The target is an XRE family transcriptional regulator from Hyphomicrobiales.

Target sequence: MPKYKRTKHALAIDHHVGARIHMQRVALNMSQSALAEQLGLTFQQIQKYEKGANRVGAGRLQEIANIFEVPVSFFFEGAPQSPQAKLKLPANDAASVNMIDTFLASADGQQLVEAFVAIKSVKLRRSVVQLAEQIAKGT

Starting minibinder: SDDDEGEALMREAERRIQRTRREFARRYGDLVPEEPFAALMGRLLFSELIIYIRLAIGQISRDEAKARLRRANRRARRLFDREARRNARRQ

Modelled complex:
């Protein structure tokens, strides 16, 4: 792979990180403008991060993690795995992680993801998500 | 009609998963500590869910799904039995 061009995997990671930023910002009832102000950025730059259009550099991501009071690893939880990274991730990313997130990062969780992405029906995907949530809550 | 069959299979999966949870809780709930119990139960129930997903999308037949469910349950019983014995030795 060219080392300066974003791979399909890197683009998927950037979109995932952006979605995690968006999710946590909304959970904290924080506007994009408020986050931008704390970072010394424009709200349009925050929009691009959240859409994955701009990659968030490691230093910037640590600043966002500090503002949100989460570890940087929070933004990578549930990220797509590359074919080369099939090894199990270390289990000790404990901040904000619930039992579902820990399971999905495991080898068993990767099997679930592989099965889930093969589902074409949106209605079936929603049924599977609901059942998975029932399982997690009852255990 | 394919969506209807997939939805029917997910309802079947839910009933199966609830039955499995009740049966293992009844058998092992007093024998296995809460933390390993939850970990083993979660692993078992998600295995059943994955089997039903593969059945619903046509990757496996009903006969293969039944065989995989039996194997998952046998493996789970061995793991729960091991944890129950470990706990008994601590008492």
């Amino acid at each position: 792979m060219p080392k300066y061009k974003r791979t399909k995997h890197a683009l998927a990671i950037d979109h995932h990180v952006g979605a995690r930023i968006h999710m946590q910002r909304v959970a904290l009832n924080m506007s994009q403008s408020a986050l931008a102000e704390q970072l010394g950025l424009t709200f349009q730059q925050i929009q691009k991060y959240e859409k994955g259009a701009n990659r968030v550099g490691a230093g910037r991501l640590q600043e966002i993690a500090n503002i949100f009071e989460v570890p940087v690893s929070f933004f990578f939880e549930g990220a797509p795995q590359s074919p080369q990274a099939k090894l199990k991730l270390p289990a000790n990313d404990a901040a904000s992680v619930n039992m579902i997130d820990t399971f999905l990062a495991s080898a068993d969780g990767q099997q679930l993801v592989e099965a889930f992405v093969a589902i074409k029906s949106v209605k079936l995907r929603r049924s599977v998500v609901q059942l998975a949530e029932q399982i997690a809550k009852g255990t | 009609s394919d969506d209807d069959e997939g939805e029917a299979l997910m309802r079947e999966a839910e009933r199966r998963i609830q039955r499995t949870r009740r049966e293992f809780a009844r058998r092992y709930g007093d024998l296995v500590p809460e933390e390993p119990f939850a970990a083993l139960m979660g692993r078992l129930l998600f295995s059943e869910l994955i089997i039903y997903i593969r059945l619903a999308i046509g990757q496996i037949s009903r006969d293969e799904a039944k065989a995989r469910l039996r194997r998952a349950n046998r493996r789970a019983r061995r793991l729960f039995d091991r944890e129950a014995r470990r706990n008994a030795r601590r008492q």

Every structure and outcome here is a computer prediction, not a laboratory measurement.

Step 1 makes the swaps E7P, E14P and R21Y in the binder's first helix. E7 lies against target K123 and hydrogen-bonds to S127, E14 meets target L131 and hydrogen-bonds to Q134, and R21 rests on target G138. The mutant is predicted to be affinity-reducing, so the starting design remains the template, the best design so far. No reliable bound pose emerges. Proline lacks the backbone NH that a helix needs, so the two prolines plausibly distort this one.

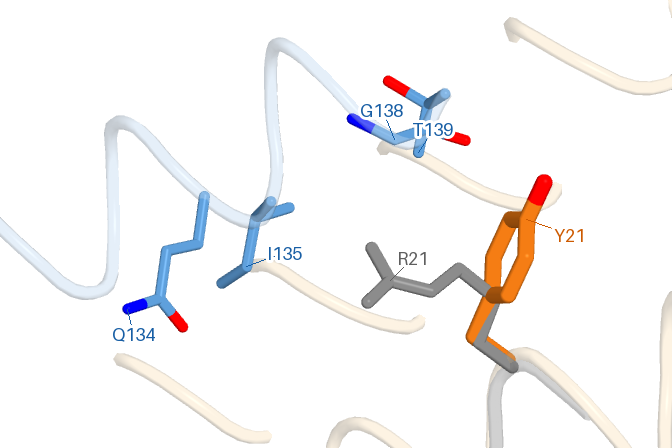
R21Y near target Q134, I135, G138 and T139, with the old side chain gray, the new one orange and target residues blue. Dashes in these pictures mark polar contacts in a single prediction; only those that persist from model to model count as bonds in the text.

Step 2 tries M10F and F46V. Binder M10 touches target L124 and S127, while F46, on the second helix, touches target F103, A132 and I135. The model suggests that these swaps leave affinity lower than before. It cannot place the binder with confidence, so contacts do not show whether enlarging one side chain or shrinking the other matters more.

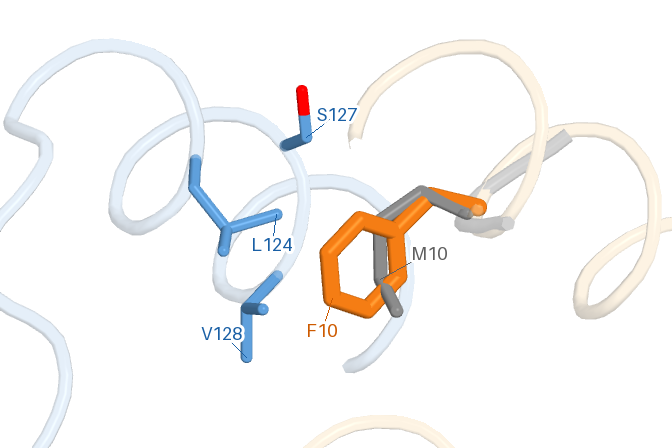
M10F beside target L124, S127 and V128.

Step 3 pairs R21L with G42A. Binder R21 meets target G138, and G42, on the second helix, grazes target T139. The pair likely makes a looser binder than the template. The pose is uncertain, and the loss of arginine's polar tip is only one possible cause.

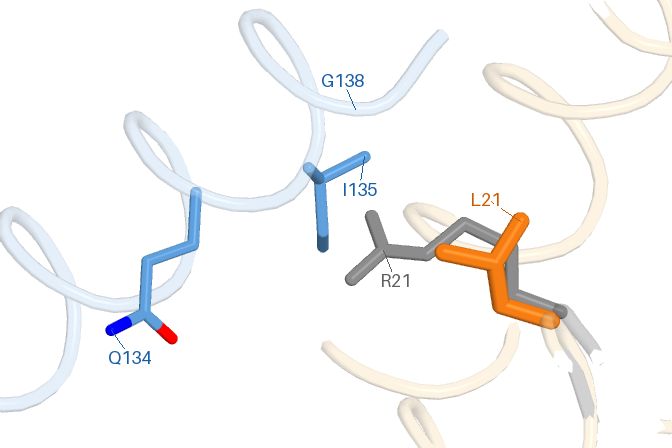
R21L near target Q134, I135 and G138.

Step 4 introduces I17P and R43Q. Binder I17 sits against target L131 and I135, and R43 brushes target D108. Predicted affinity turns out lower, with no dependable pose. A reasonable inference is that proline both removes a hydrophobic contact and disrupts the first helix, though R43Q may contribute.

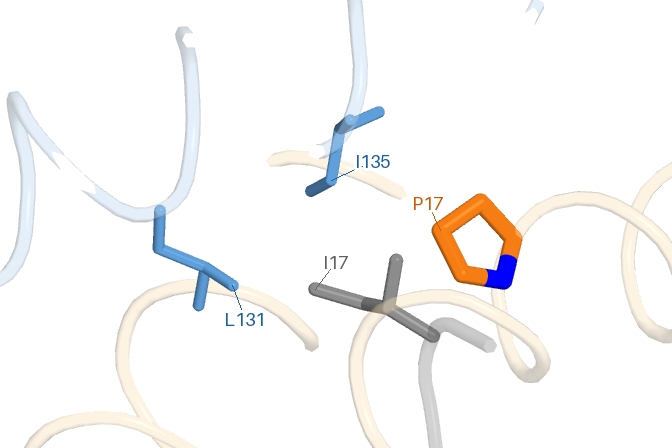
I17P beside target L131 and I135.

Step 5 makes E7M and A38L. Binder E7 contacts target K123 and S127, while A38 just reaches target T139. The computed classification is affinity-neutral, and the template stays. M7 lies along target K123, L124 and S127, L38 skims target N92, A95 and M99, and binder M10 adds target V128. The extra packing may simply offset the lost hydrogen bond to S127.

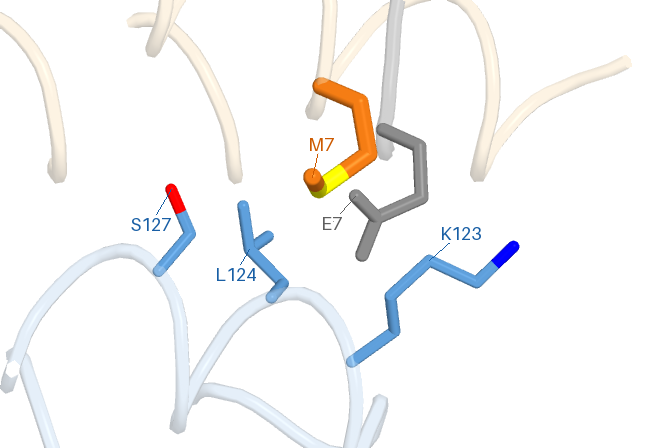
E7M beside target K123, L124 and S127.

Step 6 puts A39R, G42M and S47R into the second helix. Binder A39 and S47 have no lasting partner, and G42 only grazes target T139. The model suggests that affinity ends up far higher, and this variant becomes the template. M42 lies against target I135, A136 and T139, while R47 forms a salt bridge with target D108 and a hydrogen bond to Q111. R39 finds no stable contact. Nearby, binder R54 gains a salt bridge with target E114, and binder M41 leaves T139. Filling the space over a glycine and pairing opposite charges probably both help, but their shares cannot be separated.

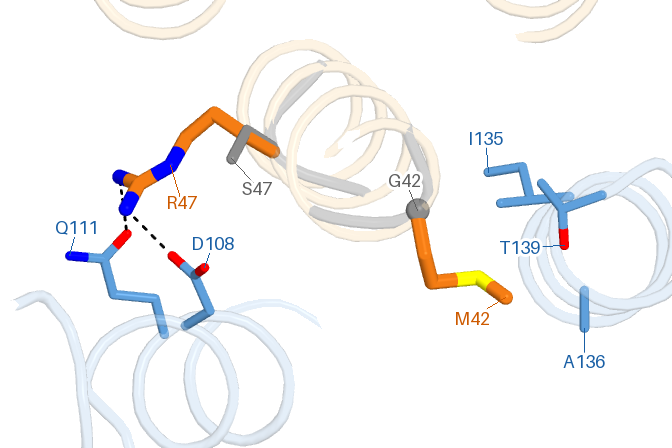
G42M and S47R with target D108, Q111, I135, A136 and T139.

Step 7 tries R21F, R85T and R86F. Binder R21 now hydrogen-bonds to the backbone of target I135 and G138, while R85 and R86, on the third helix, have no regular partners. The result is likely a looser binder. F21 only brushes target G138 and T139, F86 meets target H16, A19, R20 and M23, and binder M41 regains T139. Phenylalanine cannot replace arginine's hydrogen bonds at the end of the target helix, which may outweigh the new packing.

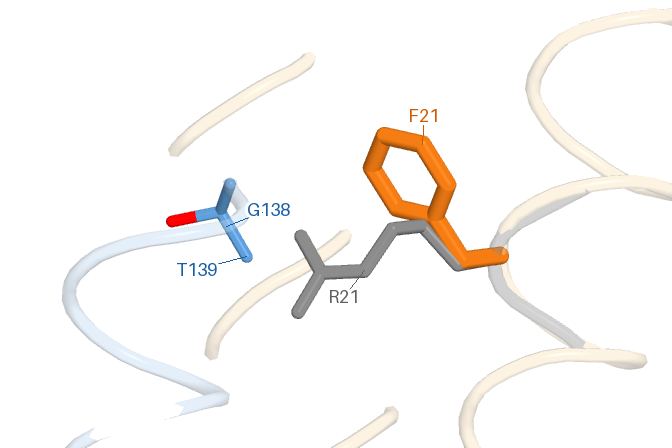
R21F near target G138 and T139.

Step 8 combines F46V with R86I. In this template, F46 touches target L112, A132 and I135, and R86 has no partner. Predicted affinity turns out about unchanged, and neither swap is kept. V46 contacts only target F103, and I86 stays free. The aromatic ring thus seems dispensable here. The loss in step 2 may reflect M10F, or a greater reliance on F46 in the starting design.

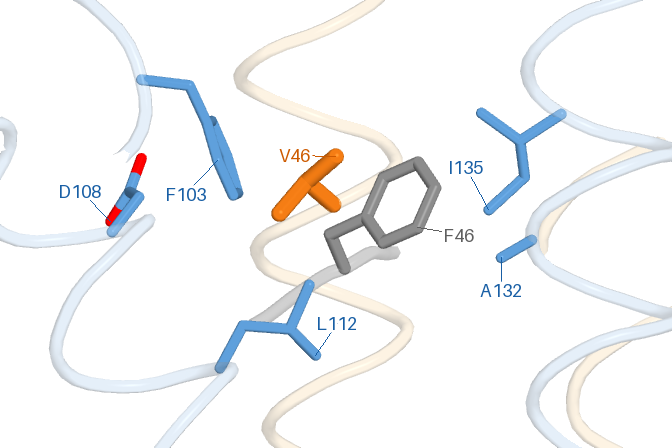
F46V among target F103, D108, L112, A132 and I135.

Step 9 makes E7Y, L49M and A56I. Binder E7 skims target K123 and S127, L49 nestles against target L131, A132 and I135, and A56 grazes target L124. The prediction classes this mutant as affinity-reducing. Y7 lies on target K123 and L124, while M49 and I56 keep their predecessors' partners. Binder M10 shifts from target L124 to V128 and L131, and binder R54 loses target A115. The altered shapes may unsettle neighboring packing, but no single cause stands out.

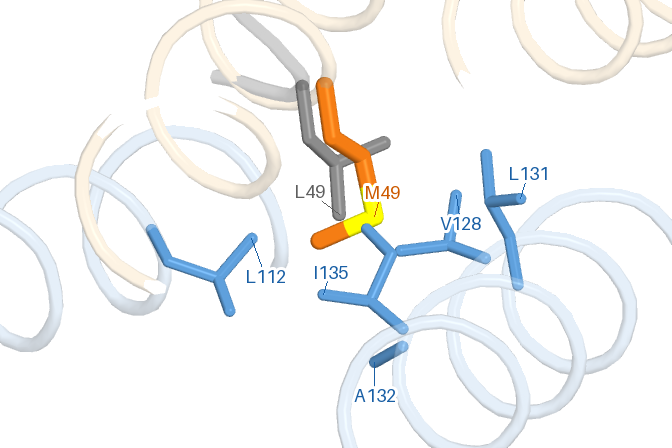
L49M among target L112, V128, L131, A132 and I135.

Step 10 tries E7L and I50T. Binder E7 lightly touches target K123 and S127, and I50 rests on target Q111 and L112. The model puts affinity higher than before, and both swaps enter the template. L7 settles against target K123, and T50 keeps the partners of I50. Binder R54 takes over from R47 in hydrogen-bonding to Q111, and binder M42 loses target A136. Leucine may suit lysine's hydrocarbon stem, and the smaller, polar threonine may suit glutamine, though neither swap is tested alone.

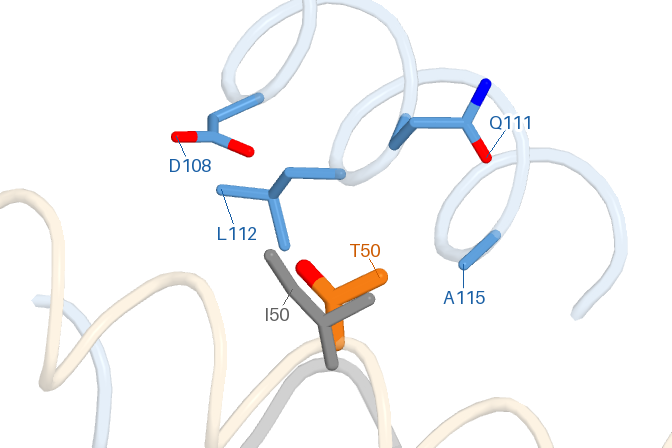
I50T near target D108, Q111, L112 and A115.

Step 11 introduces M10W, R21Y and I53V. Binder M10 meets target L124 and S127, R21 hydrogen-bonds to the target backbone at I135, and I53 fits among target A115, I119 and V128. These swaps are expected to make a far looser binder. No trustworthy pose is found. Rigid tryptophan may crowd a site that flexible methionine fits, as phenylalanine may have in step 2, while valine could leave a gap at position 53.

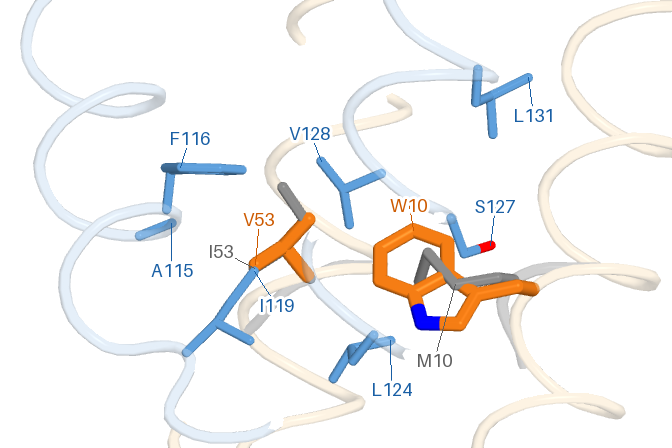
I53V and M10W with target A115, I119, L124, S127 and V128.

Step 12 makes E14V, I17V and L49Y. Binder E14 hydrogen-bonds to target Q134, I17 covers target L131 and I135, and L49 touches both of those plus V128 and A132. Computed affinity turns out far lower, and the binder's placement is unresolved. Tyrosine may be too large and polar for the center of the interface, and valine is a relatively poor helix former.

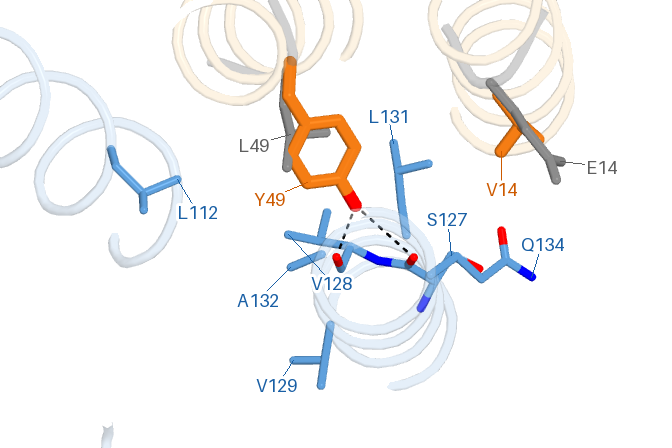
L49Y and E14V with target L112, V128, L131, A132 and Q134.

Step 13 tries E14H, L49V and A56F. Binder E14 contacts target L131 and Q134, L49 sits on the same hydrophobic patch as before, and A56 grazes target L124. The mutant is predicted to be strongly affinity-reducing. There is no secure pose to explain why. Methionine, tyrosine and valine at position 49 all appear in losing variants, hinting that leucine's shape matters, although each comes with other swaps.

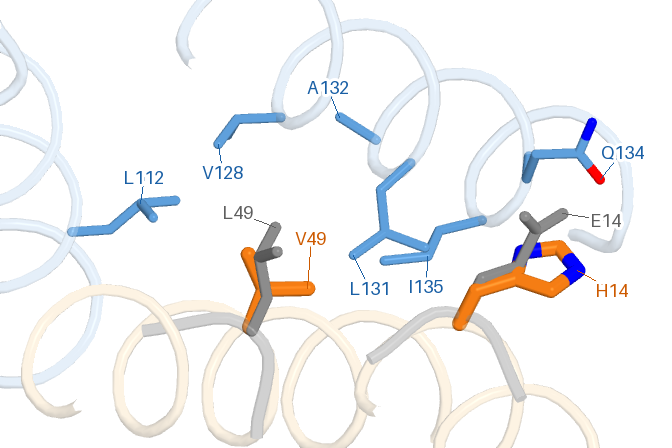
L49V and E14H with target V128, L131, A132, Q134 and I135.

Step 14 combines E5A, R21Q and A38S. Binder E5 and A38 lack lasting contacts, while R21 bonds to the backbone of target I135 and rests on G138. The model suggests that affinity stays about where it was, so the template stands. Q21 hydrogen-bonds to the backbone of target G138, S38 brushes target T139, and A5 remains free. Glutamine may stand in for arginine because it too donates hydrogen bonds.

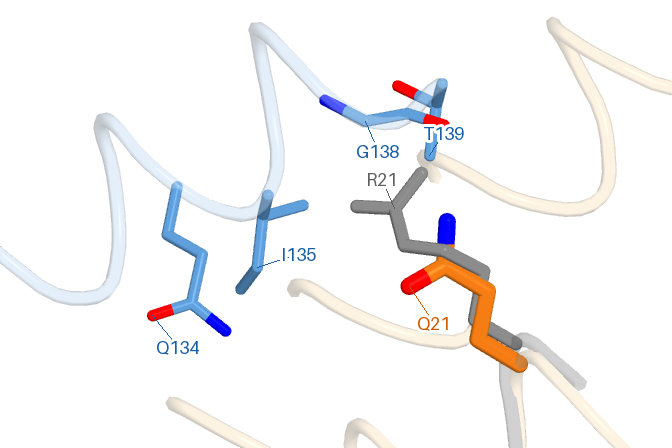
R21Q near target Q134, I135, G138 and T139.

Step 15 pairs E5A with E48M, at two binder positions without regular target contact. The variant is likely neither tighter nor looser, and it is not carried forward. Neither new side chain engages the target, which probably explains the result, although binder M10 picks up target V128 and binder L49 picks up target L112.

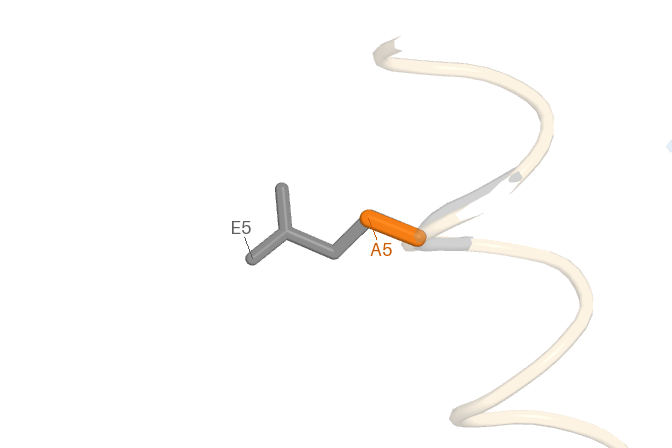
E5A, with no target residue near enough to draw.

Step 16 makes A13L, L44H and S61D. Binder A13, on the first helix, just reaches target L131, while L44 and the loop residue S61 have no stable partners. Predicted affinity turns out higher, and all three swaps join the template. L13 now presses on target L131, while H44 and D61 stay unengaged. Binder M10 also meets L131 as I17 and L49 release it, R21 adds a bond to the backbone of target Q134, and R39 reaches target M99. Better cover for L131 is a plausible reason, but indirect effects of the other two swaps cannot be excluded.

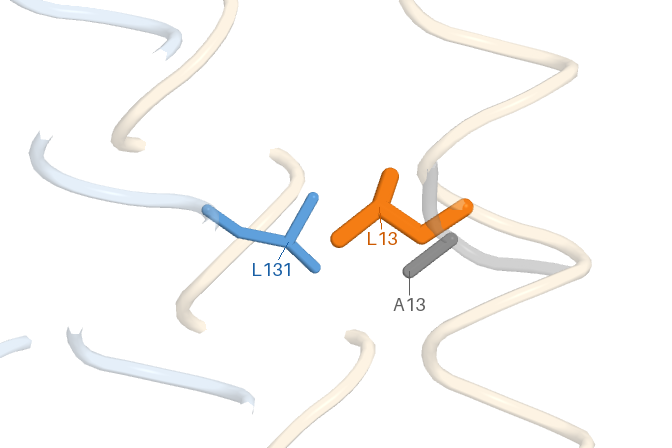
A13L beside target L131.

Step 17 introduces E14L, R21Q and R54N. Binder E14 hydrogen-bonds to target Q134, R21 to the backbone of target Q134 and I135, and R54 to target Q111 while leaning on A115. The computed classification is strongly affinity-reducing. L14 retains contact with target L131, but Q21 only skims target G138 and T139, and N54 scarcely reaches A115. Binder R39, R47 and I57 also lose some packing. Since R21Q is tolerated in step 14, the likely cause is losing hydrogen bonds at all three sites together.

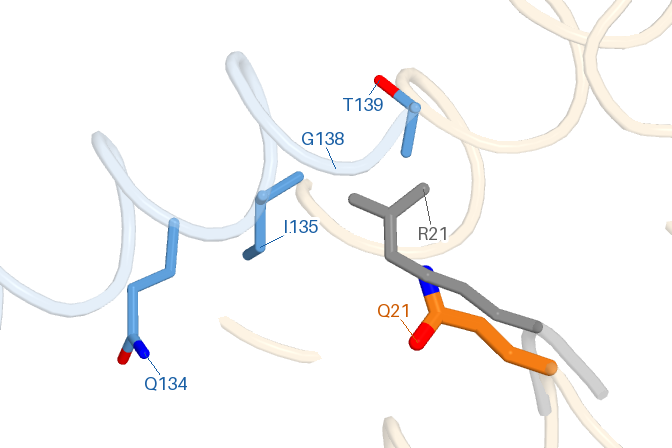
R21Q alongside target Q134, I135, G138 and T139.

Step 18 tries R47S, T50V and R54K. Binder R47 forms a salt bridge with target D108, T50 touches target Q111 and L112, and R54 bonds to both the side chain and backbone of Q111. The model suggests that these swaps lower affinity. S47 loses contact, V50 keeps threonine's partners, and K54 merely brushes Q111. The lost polar links probably account for the drop, and lysine's charge alone does not preserve arginine's contacts here.

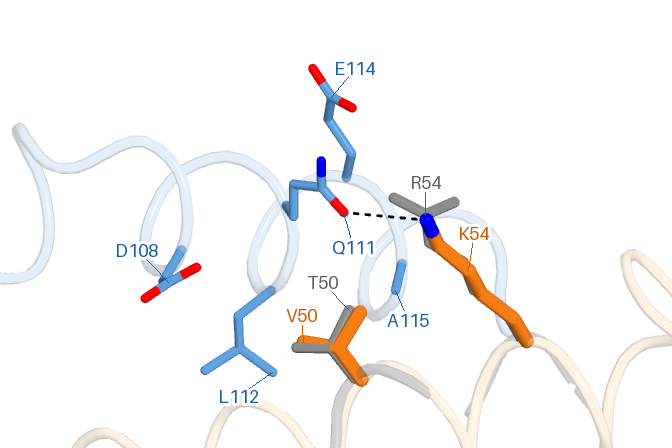
T50V and R54K with target D108, Q111, L112, E114 and A115.

The best design overall is the template from step 16, predicted to bind far better than the start. It carries E7L, A13L, A39R, G42M, L44H, S47R, I50T and S61D.

Final sequence: SDDDEGLALMRELERRIQRTRREFARRYGDLVPEEPFARLMMRHLFRELTIYIRLAIGQIDRDEAKARLRRANRRARRLFDREARRNARRQ

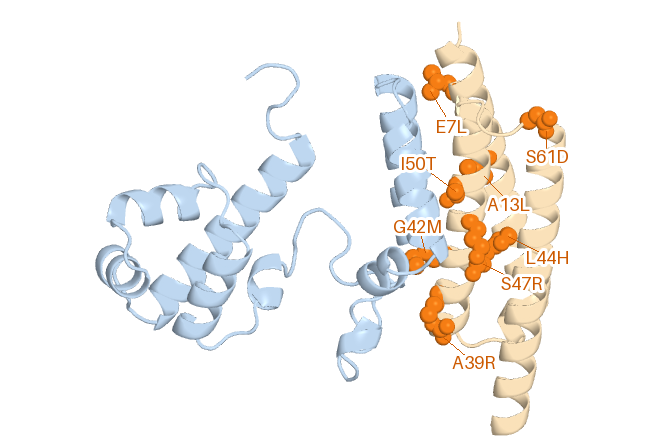
The whole final complex, with the target pale blue, the binder pale orange and side chains that differ from the start as orange spheres.

For this target, the predictions favor a closely fitted hydrophobic center with a polar rim. On the binder's first helix, M10, L13 and I17 cover target L124, L131 and I135, with L7 beside target K123. On the second, F46, L49, I53 and I57 cover target F103, L112, A115, I119, V128 and A132. Medium-sized nonpolar side chains suit most of these sites, and position 46 can tolerate valine in at least one setting. The favored combinations also place methionine at 42 and threonine at 50.

At the rim, the predictions favor arginine at binder position 47 for target D108, arginine at 54 for target Q111, glutamate at 14 for target Q134, and a hydrogen-bond donor at 21 for the backbone at the end of the target's last helix. Because the swaps come in groups, the warnings are inferences too: avoid prolines within the first helix, aromatic rings at 10 and 21, reshaping L49, and removing several polar contacts at once.